# Substitutions in a nanobody against a ferredoxin subunit

The target was the non-heme iron oxygenase ferredoxin subunit from a Gemmatimonadales bacterium.

Target sequence: MSGDTVTGENWVRVAALSQCVESGCIHAVSPGGQDIVVIRWEDEIYALEDNCSHQDFPLSDGIVENGQIECVFHGAKFDVRSGKATQLPAIKPVRTYPVRIEGDEIFIQLD

Starting nanobody, numbered sequentially along the chain: QVQLVESGGGLVQAGGSLTLSCVASGRTDDINYVGWFRQAPGKEREFVAAIHWIKGTTNYADSVKGRFTISRDDAKNTVYLQMNSLKPEETAVYYCAAAVVVREPGNPELVIYWGQGTQVTVSS

In silico complex, binder last:
């Protein structure tokens, strides 16, 4: 698209690792106005679109268990690594974002 | 534990309005969301609207957007559902629900507390 995305400049610092230490930690961020949830699971950092595709609830208001994030109220679950729907009523996947860690800093590639 | 008591249900003509109330008590500081679901005879319980307990952001089912408004009175631990332009197919038992997210290390839990329900009947 028309120059809104610049390769190599799409990496945005969104949080510190120290803000999300324990497995299952969830941290909502909005770099460039995009709502993204940052998740720590078993010492890996994942980034997903912060929207439950079933009912538009923020995924960041839910919980993470067994490598899946569960939407509040509906039981919808998504795999934190791939964004794929793993439990009904979720059917559509949620978008994932590449993550890079430099020291204590978490970067996400927006496009 | 969270307890929820609904009120305000009743009989209304199509096109009419009704306000439901849900009073929350108990460990209300732990509430993440309060919302409304409804269940018509022979149908599954469906989501209607929710409000985030702290942020006040709202979420609505597509079928009620523009007609229903959810709000909270912080001083009374009460959530309201204002229902305008009611349709006969919206006849149902309406349930208040509170979502509590417990983030204990090693044992995260999402718990939903339900009220007893209040009947809303919309006549033609």

All structures and effects on binding described here were predicted computationally rather than measured.

## Round 1: P to N at position 108

This substitution in the binder's CDR3 loop was predicted to favor binding. P108 had rested against target I63; N108 kept that contact and added hydrogen bonds to the backbone of target S23 and V64. Proline's side chain cannot form such bonds, which probably explained the gain. The variant became the current lead.

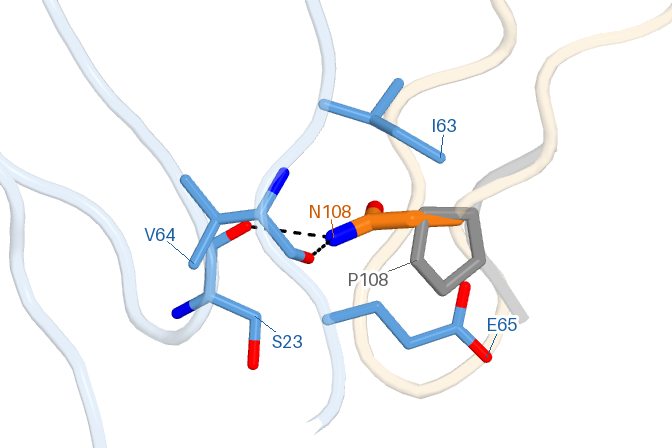
P to N at position 108 is shown near target S23, I63, V64 and E65, with the old side chain gray, the new one orange and target residues blue. These views use one predicted model apiece and draw its polar contacts as dashes; the discussion ignores those that don't recur across predictions.

## Round 2: K to R at position 55 and N to V at position 59

This CDR2 variant was predicted to bind more strongly than the current lead. R55 preserved the lysine's salt bridge to target D61. V59 gave up a hydrogen bond to the backbone of target D56, packing against that residue instead while still touching target F57. Either substitution could have supplied the benefit, and both were carried forward.

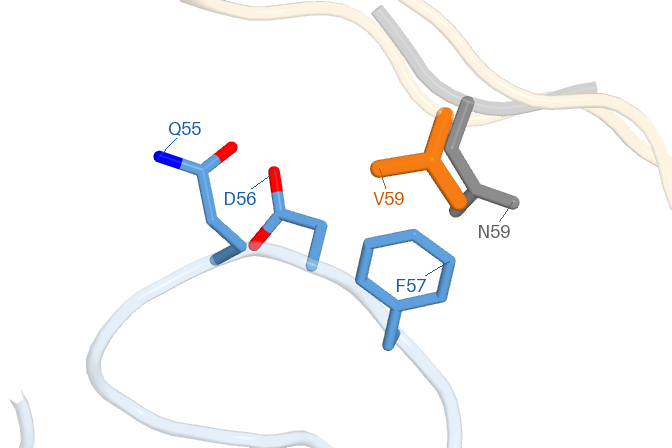
N to V at position 59 is shown beside target Q55, D56 and F57.

## Round 3: R to T at position 55 and L to F at position 110

With these substitutions in place, the binder roughly matched the current lead in predicted binding. T55 lost the salt bridge, and binder R103 lost its hydrogen bonds to the target backbone. However, F110 added target G62 to the leucine's partners, I63, E70 and V72, while binder T57, Y60 and V101 also gained contacts. Gains and losses may have canceled. Neither substitution was kept.

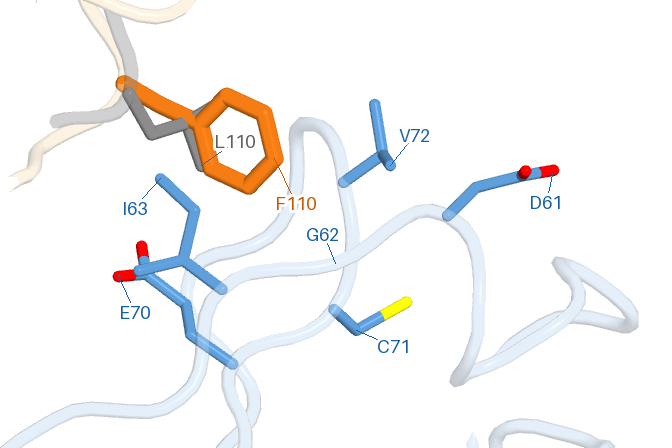
L to F at position 110 is shown with target G62, I63, E70 and V72.

## Round 4: V to N at position 59 and R to K at position 103

After these substitutions, the binder was predicted to hold the target far more loosely than the current lead did. R103 had hydrogen-bonded to the backbone of target S60, D61 and G62, whereas K103, lacking arginine's broad guanidinium group, reached only S60. N59 regained its backbone bond to target D56, but binder K65 lost its salt bridge to that residue. Either substitution could have been responsible, and both were discarded.

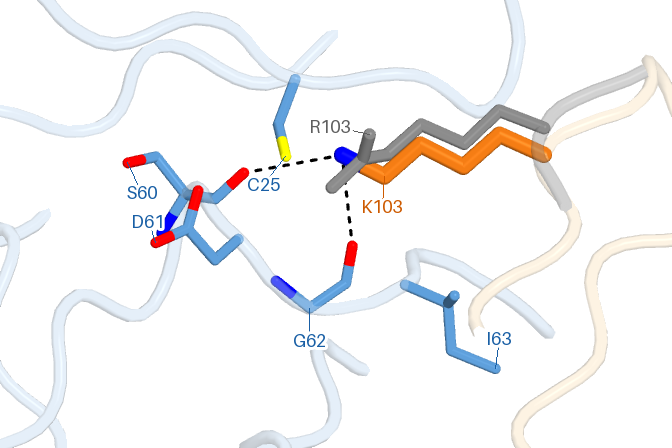
R to K at position 103 is shown near target S60, D61 and G62.

## Round 5: Y to P at position 33 and A to T at position 50

This pair within the binding region was predicted to disfavor binding strongly and was dropped. In CDR1, Y33 had packed against target F57, D61, V72 and F73 and hydrogen-bonded to D61, while binder A50 touched both phenylalanines. The variant could not be placed reliably on the target. Proline may have emptied the tyrosine's space, or threonine may have crowded the target's rings.

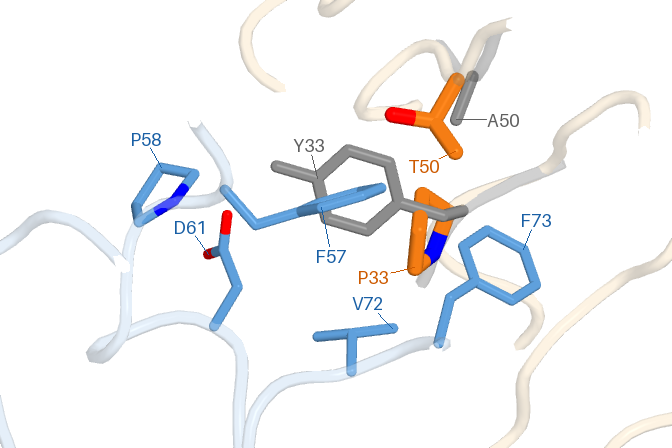
Y to P at position 33 and A to T at position 50 are overlaid on the lead's pose near target F57, D61 and F73.

## Round 6: I to T at position 112

This CDR3 variant was expected to bind about as strongly as the current lead. Threonine touched target F73 as isoleucine had, although binder A50 lost contact with that ring. A smaller β-branched side chain apparently sufficed, but the lead stayed unchanged.

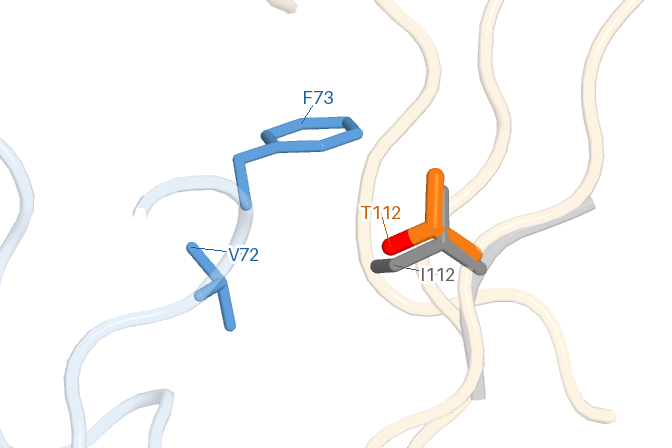
I to T at position 112 is shown beside target V72 and F73.

## Round 7: N to A at position 32 and I to T at position 112

With both in place, the binder outperformed the current lead in the prediction and replaced it. In CDR1, N32 had only grazed target D61 and V72, and A32 made no consistent contact; T112 still met target F73. Binder V59 gained target Q55 and binder A99 gained target V72, while binder A50 and K65 lost target F73 and D56, respectively.

Because T112 alone had been neutral, the gain pointed to A32, at least alongside T112. Its effect was presumably indirect.

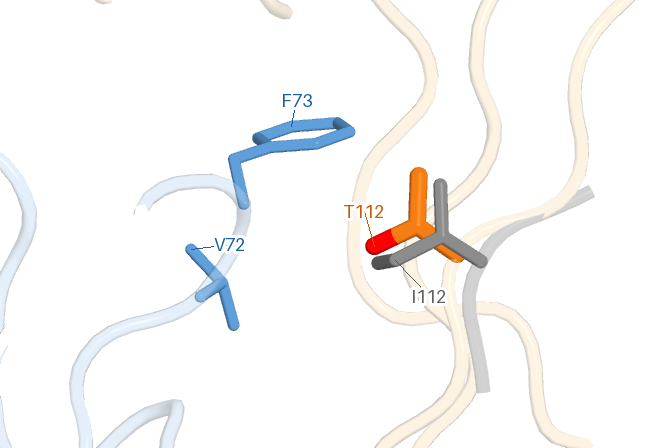
I to T at position 112 is shown in the double variant, near target V72 and F73.

## Round 8: Y to H at position 33 and A to R at position 99

After these substitutions, the binder's predicted hold was far looser than the current lead's, and neither was retained. No dependable bound arrangement emerged. Histidine may have filled the tyrosine's site poorly, while arginine brought bulk and charge to where A99 had met the nonpolar target residues V72 and F73.

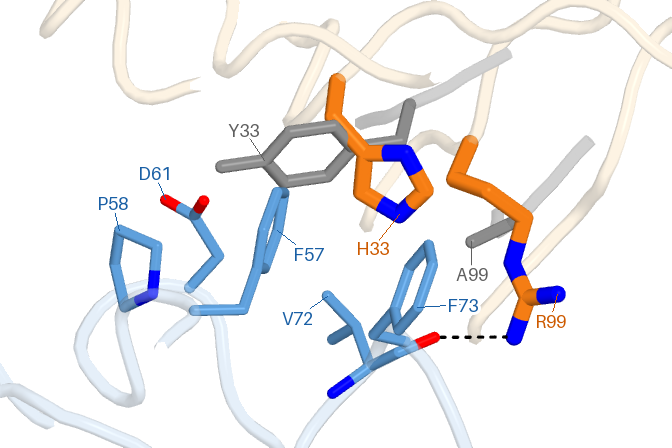
Y to H at position 33 and A to R at position 99 are shown with target F57, D61, V72 and F73.

## Round 9: Y to F at position 33 and R to F at position 55

Together, these interface substitutions were computed to disfavor binding greatly and were rejected. The variant's placement was uncertain. Binder Y33 and R55 had supplied a hydrogen bond and a salt bridge to target D61, and phenylalanine could offer neither, plausibly leaving that carboxylate short of partners.

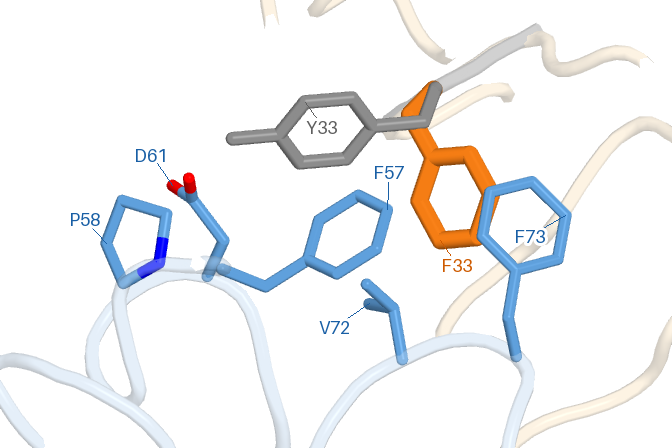
Y to F at position 33 is overlaid on the lead's pose beside target F57, D61, V72 and F73.

## Round 10: V to N at position 59 and N to P at position 108

This double reversion was predicted to bind much less strongly, so the current lead stood. No reliable complex was obtained. Proline could not make N108's bonds to the backbone of target S23 and V64, a likely cost given round 1, though losing V59's packing on target Q55, D56 and F57 may also have mattered.

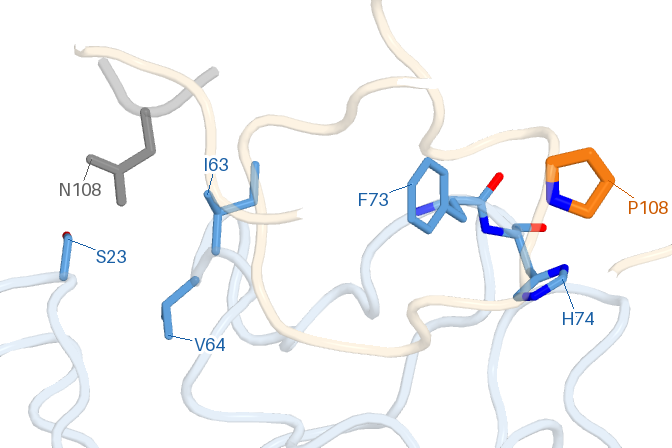
N to P at position 108 is superimposed on the lead's pose near target S23, I63 and V64.

## Round 11: R to K at position 55 and N to D at position 108

With this pair in place, modeled binding about matched that of the current lead, which was retained. K55 maintained the salt bridge to target D61. D108 still touched target I63 but lost both backbone hydrogen bonds. Those bonds therefore seemed dispensable here, and removing proline may itself have contributed in round 1.

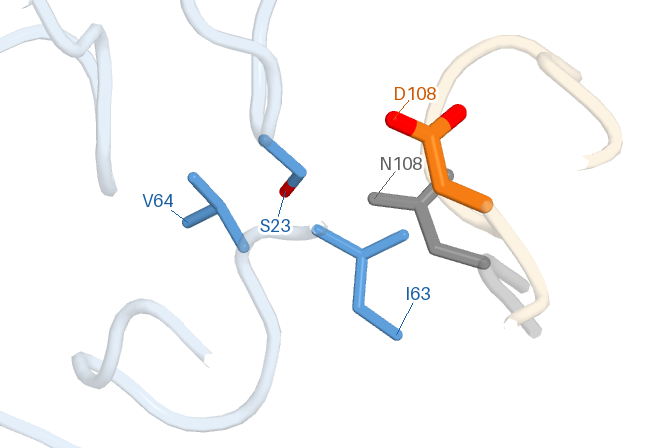
N to D at position 108 is shown with target S23, I63 and V64.

## Round 12: Y to F at position 33 and N to V at position 108

After these substitutions, the binder was expected to grip far more loosely than the current lead, and both were set aside. Its bound position was unresolved. F33 lacked the hydroxyl that had bonded to target D61, and V108 lacked the amide that had reached the target backbone. Round 11 cast more suspicion on the missing hydroxyl, but a poor fit of valine remained possible.

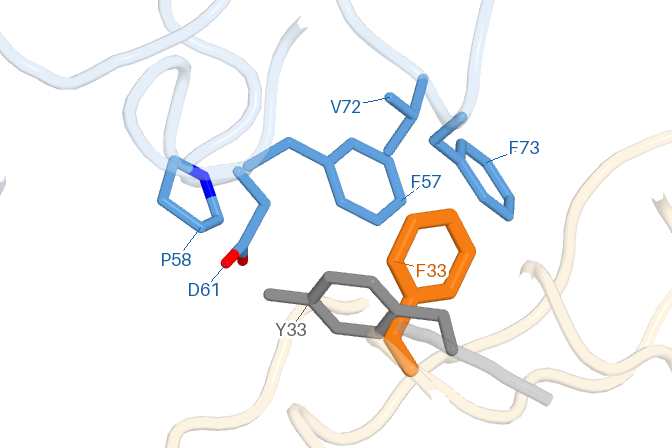
Y to F at position 33 is shown near target F57, D61, V72 and F73.

## Round 13: L to Y at position 110

This single CDR3 substitution was predicted to disfavor binding sharply and was not kept. Y110 retained target I63 and V72, lost E70, and gained G62, C71 and a hydrogen bond to the D61 backbone. Elsewhere, binder F47, V59 and R103 lost contact with target H74, Q55 and S60, respectively, and binder D62 approached the like-charged target D56. Accommodating tyrosine apparently disturbed the wider interface.

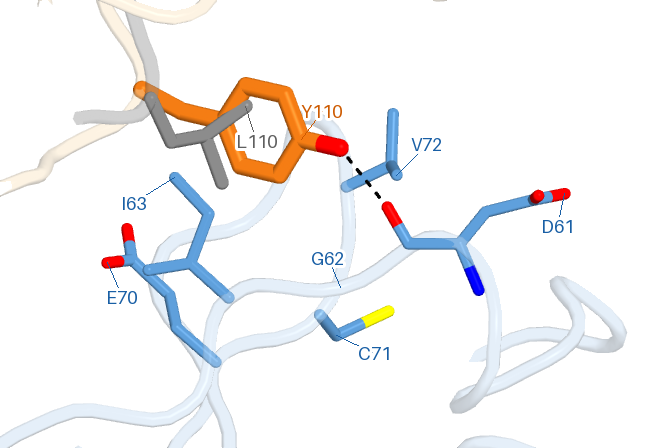
L to Y at position 110 is shown among target D61, G62, I63, E70, C71 and V72.

## Round 14: A to L at position 97 and L to S at position 110

This CDR3 variant was computed to bind far less strongly than the current lead and was discarded. It had no trustworthy placement. Leucine may have been too large where A97 had touched target F73, and serine too small and polar to replace L110 against target I63, E70 and V72.

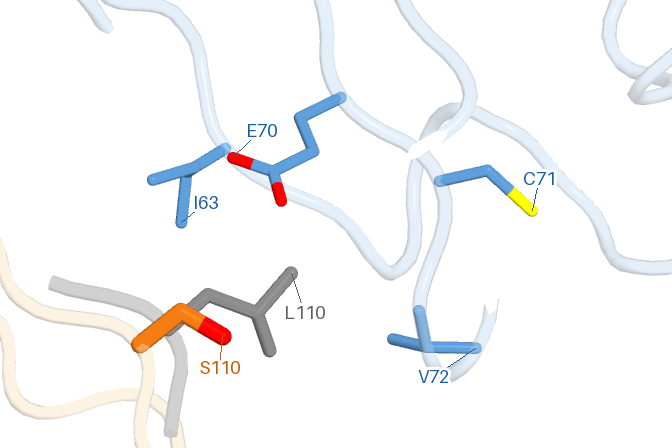
L to S at position 110 is overlaid on the lead's pose beside target I63, E70, C71 and V72.

## Round 15: H to F at position 52 and V to Y at position 59

With these CDR2 substitutions, the binder greatly underperformed the current lead in the prediction, and neither was adopted. H52 had only brushed target D61, whereas V59 had fitted against target Q55, D56 and F57. The new rings may have caused crowding, but the modeled complex was too uncertain to tell.

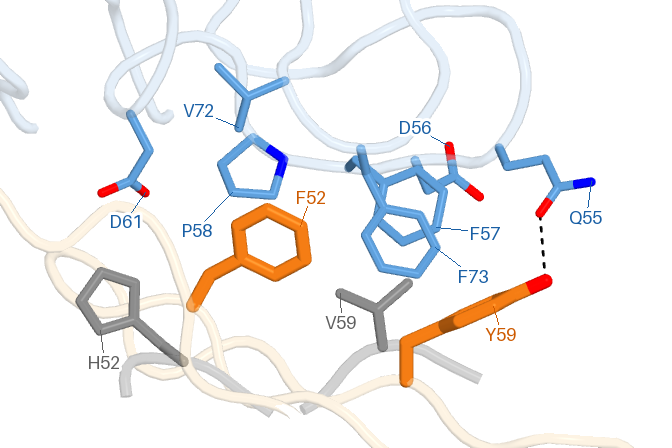
H to F at position 52 and V to Y at position 59 are shown with target Q55, D56, F57 and D61.

## Round 16: V to N at position 59 and T to I at position 112

After these reversions, the binder was predicted to hold on more loosely than the current lead, which stayed in place. N59 kept only target F57 of valine's partners, while I112 still met target F73. Binder A50 regained target F73, and binder A99 lost target V72. Since the exchange at 112 had been neutral in round 6, losing valine seemed the likelier cause, although it was not isolated.

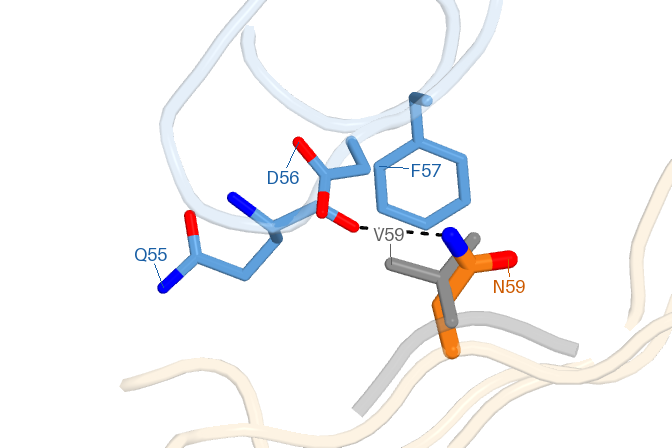
V to N at position 59 is shown beside target Q55, D56 and F57.

## What the target wants from a binder

The best design came from round 7. It carried A32, R55, V59, N108 and T112, and had a confidently modeled interface with far better predicted binding than the start.

Final sequence: QVQLVESGGGLVQAGGSLTLSCVASGRTDDIAYVGWFRQAPGKEREFVAAIHWIRGTTVYADSVKGRFTISRDDAKNTVYLQMNSLKPEETAVYYCAAAVVVREPGNNELVTYWGQGTQVTVSS

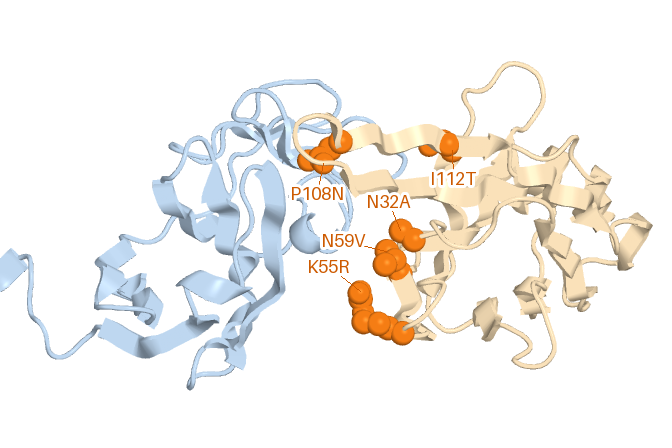
The final complex is shown with the target pale blue, the binder pale orange and the substituted side chains as orange spheres.

The predictions favored surrounding target F57, V72 and F73 with aromatic side chains (binder Y33 and the unvaried framework residues F37 and F47) and small ones (binder A50, A97 and A99). For target D61, they favored the Y33 hydroxyl and a positive charge at binder position 55, although one variant did as well without that charge. Elsewhere on the binder, they favored alanine at 32, compact valine at 59, arginine at 103 and asparagine at 108 to reach the target backbone, and leucine at 110 against target I63 and V72. D108 and F110 were tolerated in paired substitutions, and position 112 accepted threonine or isoleucine.

The predictions argued most directly against tyrosine at binder position 110, and also against proline at 108. On the evidence of paired substitutions only, they discouraged replacing Y33 or R103, enlarging the alanines at 50, 97 and 99, and introducing F52, Y59 or S110.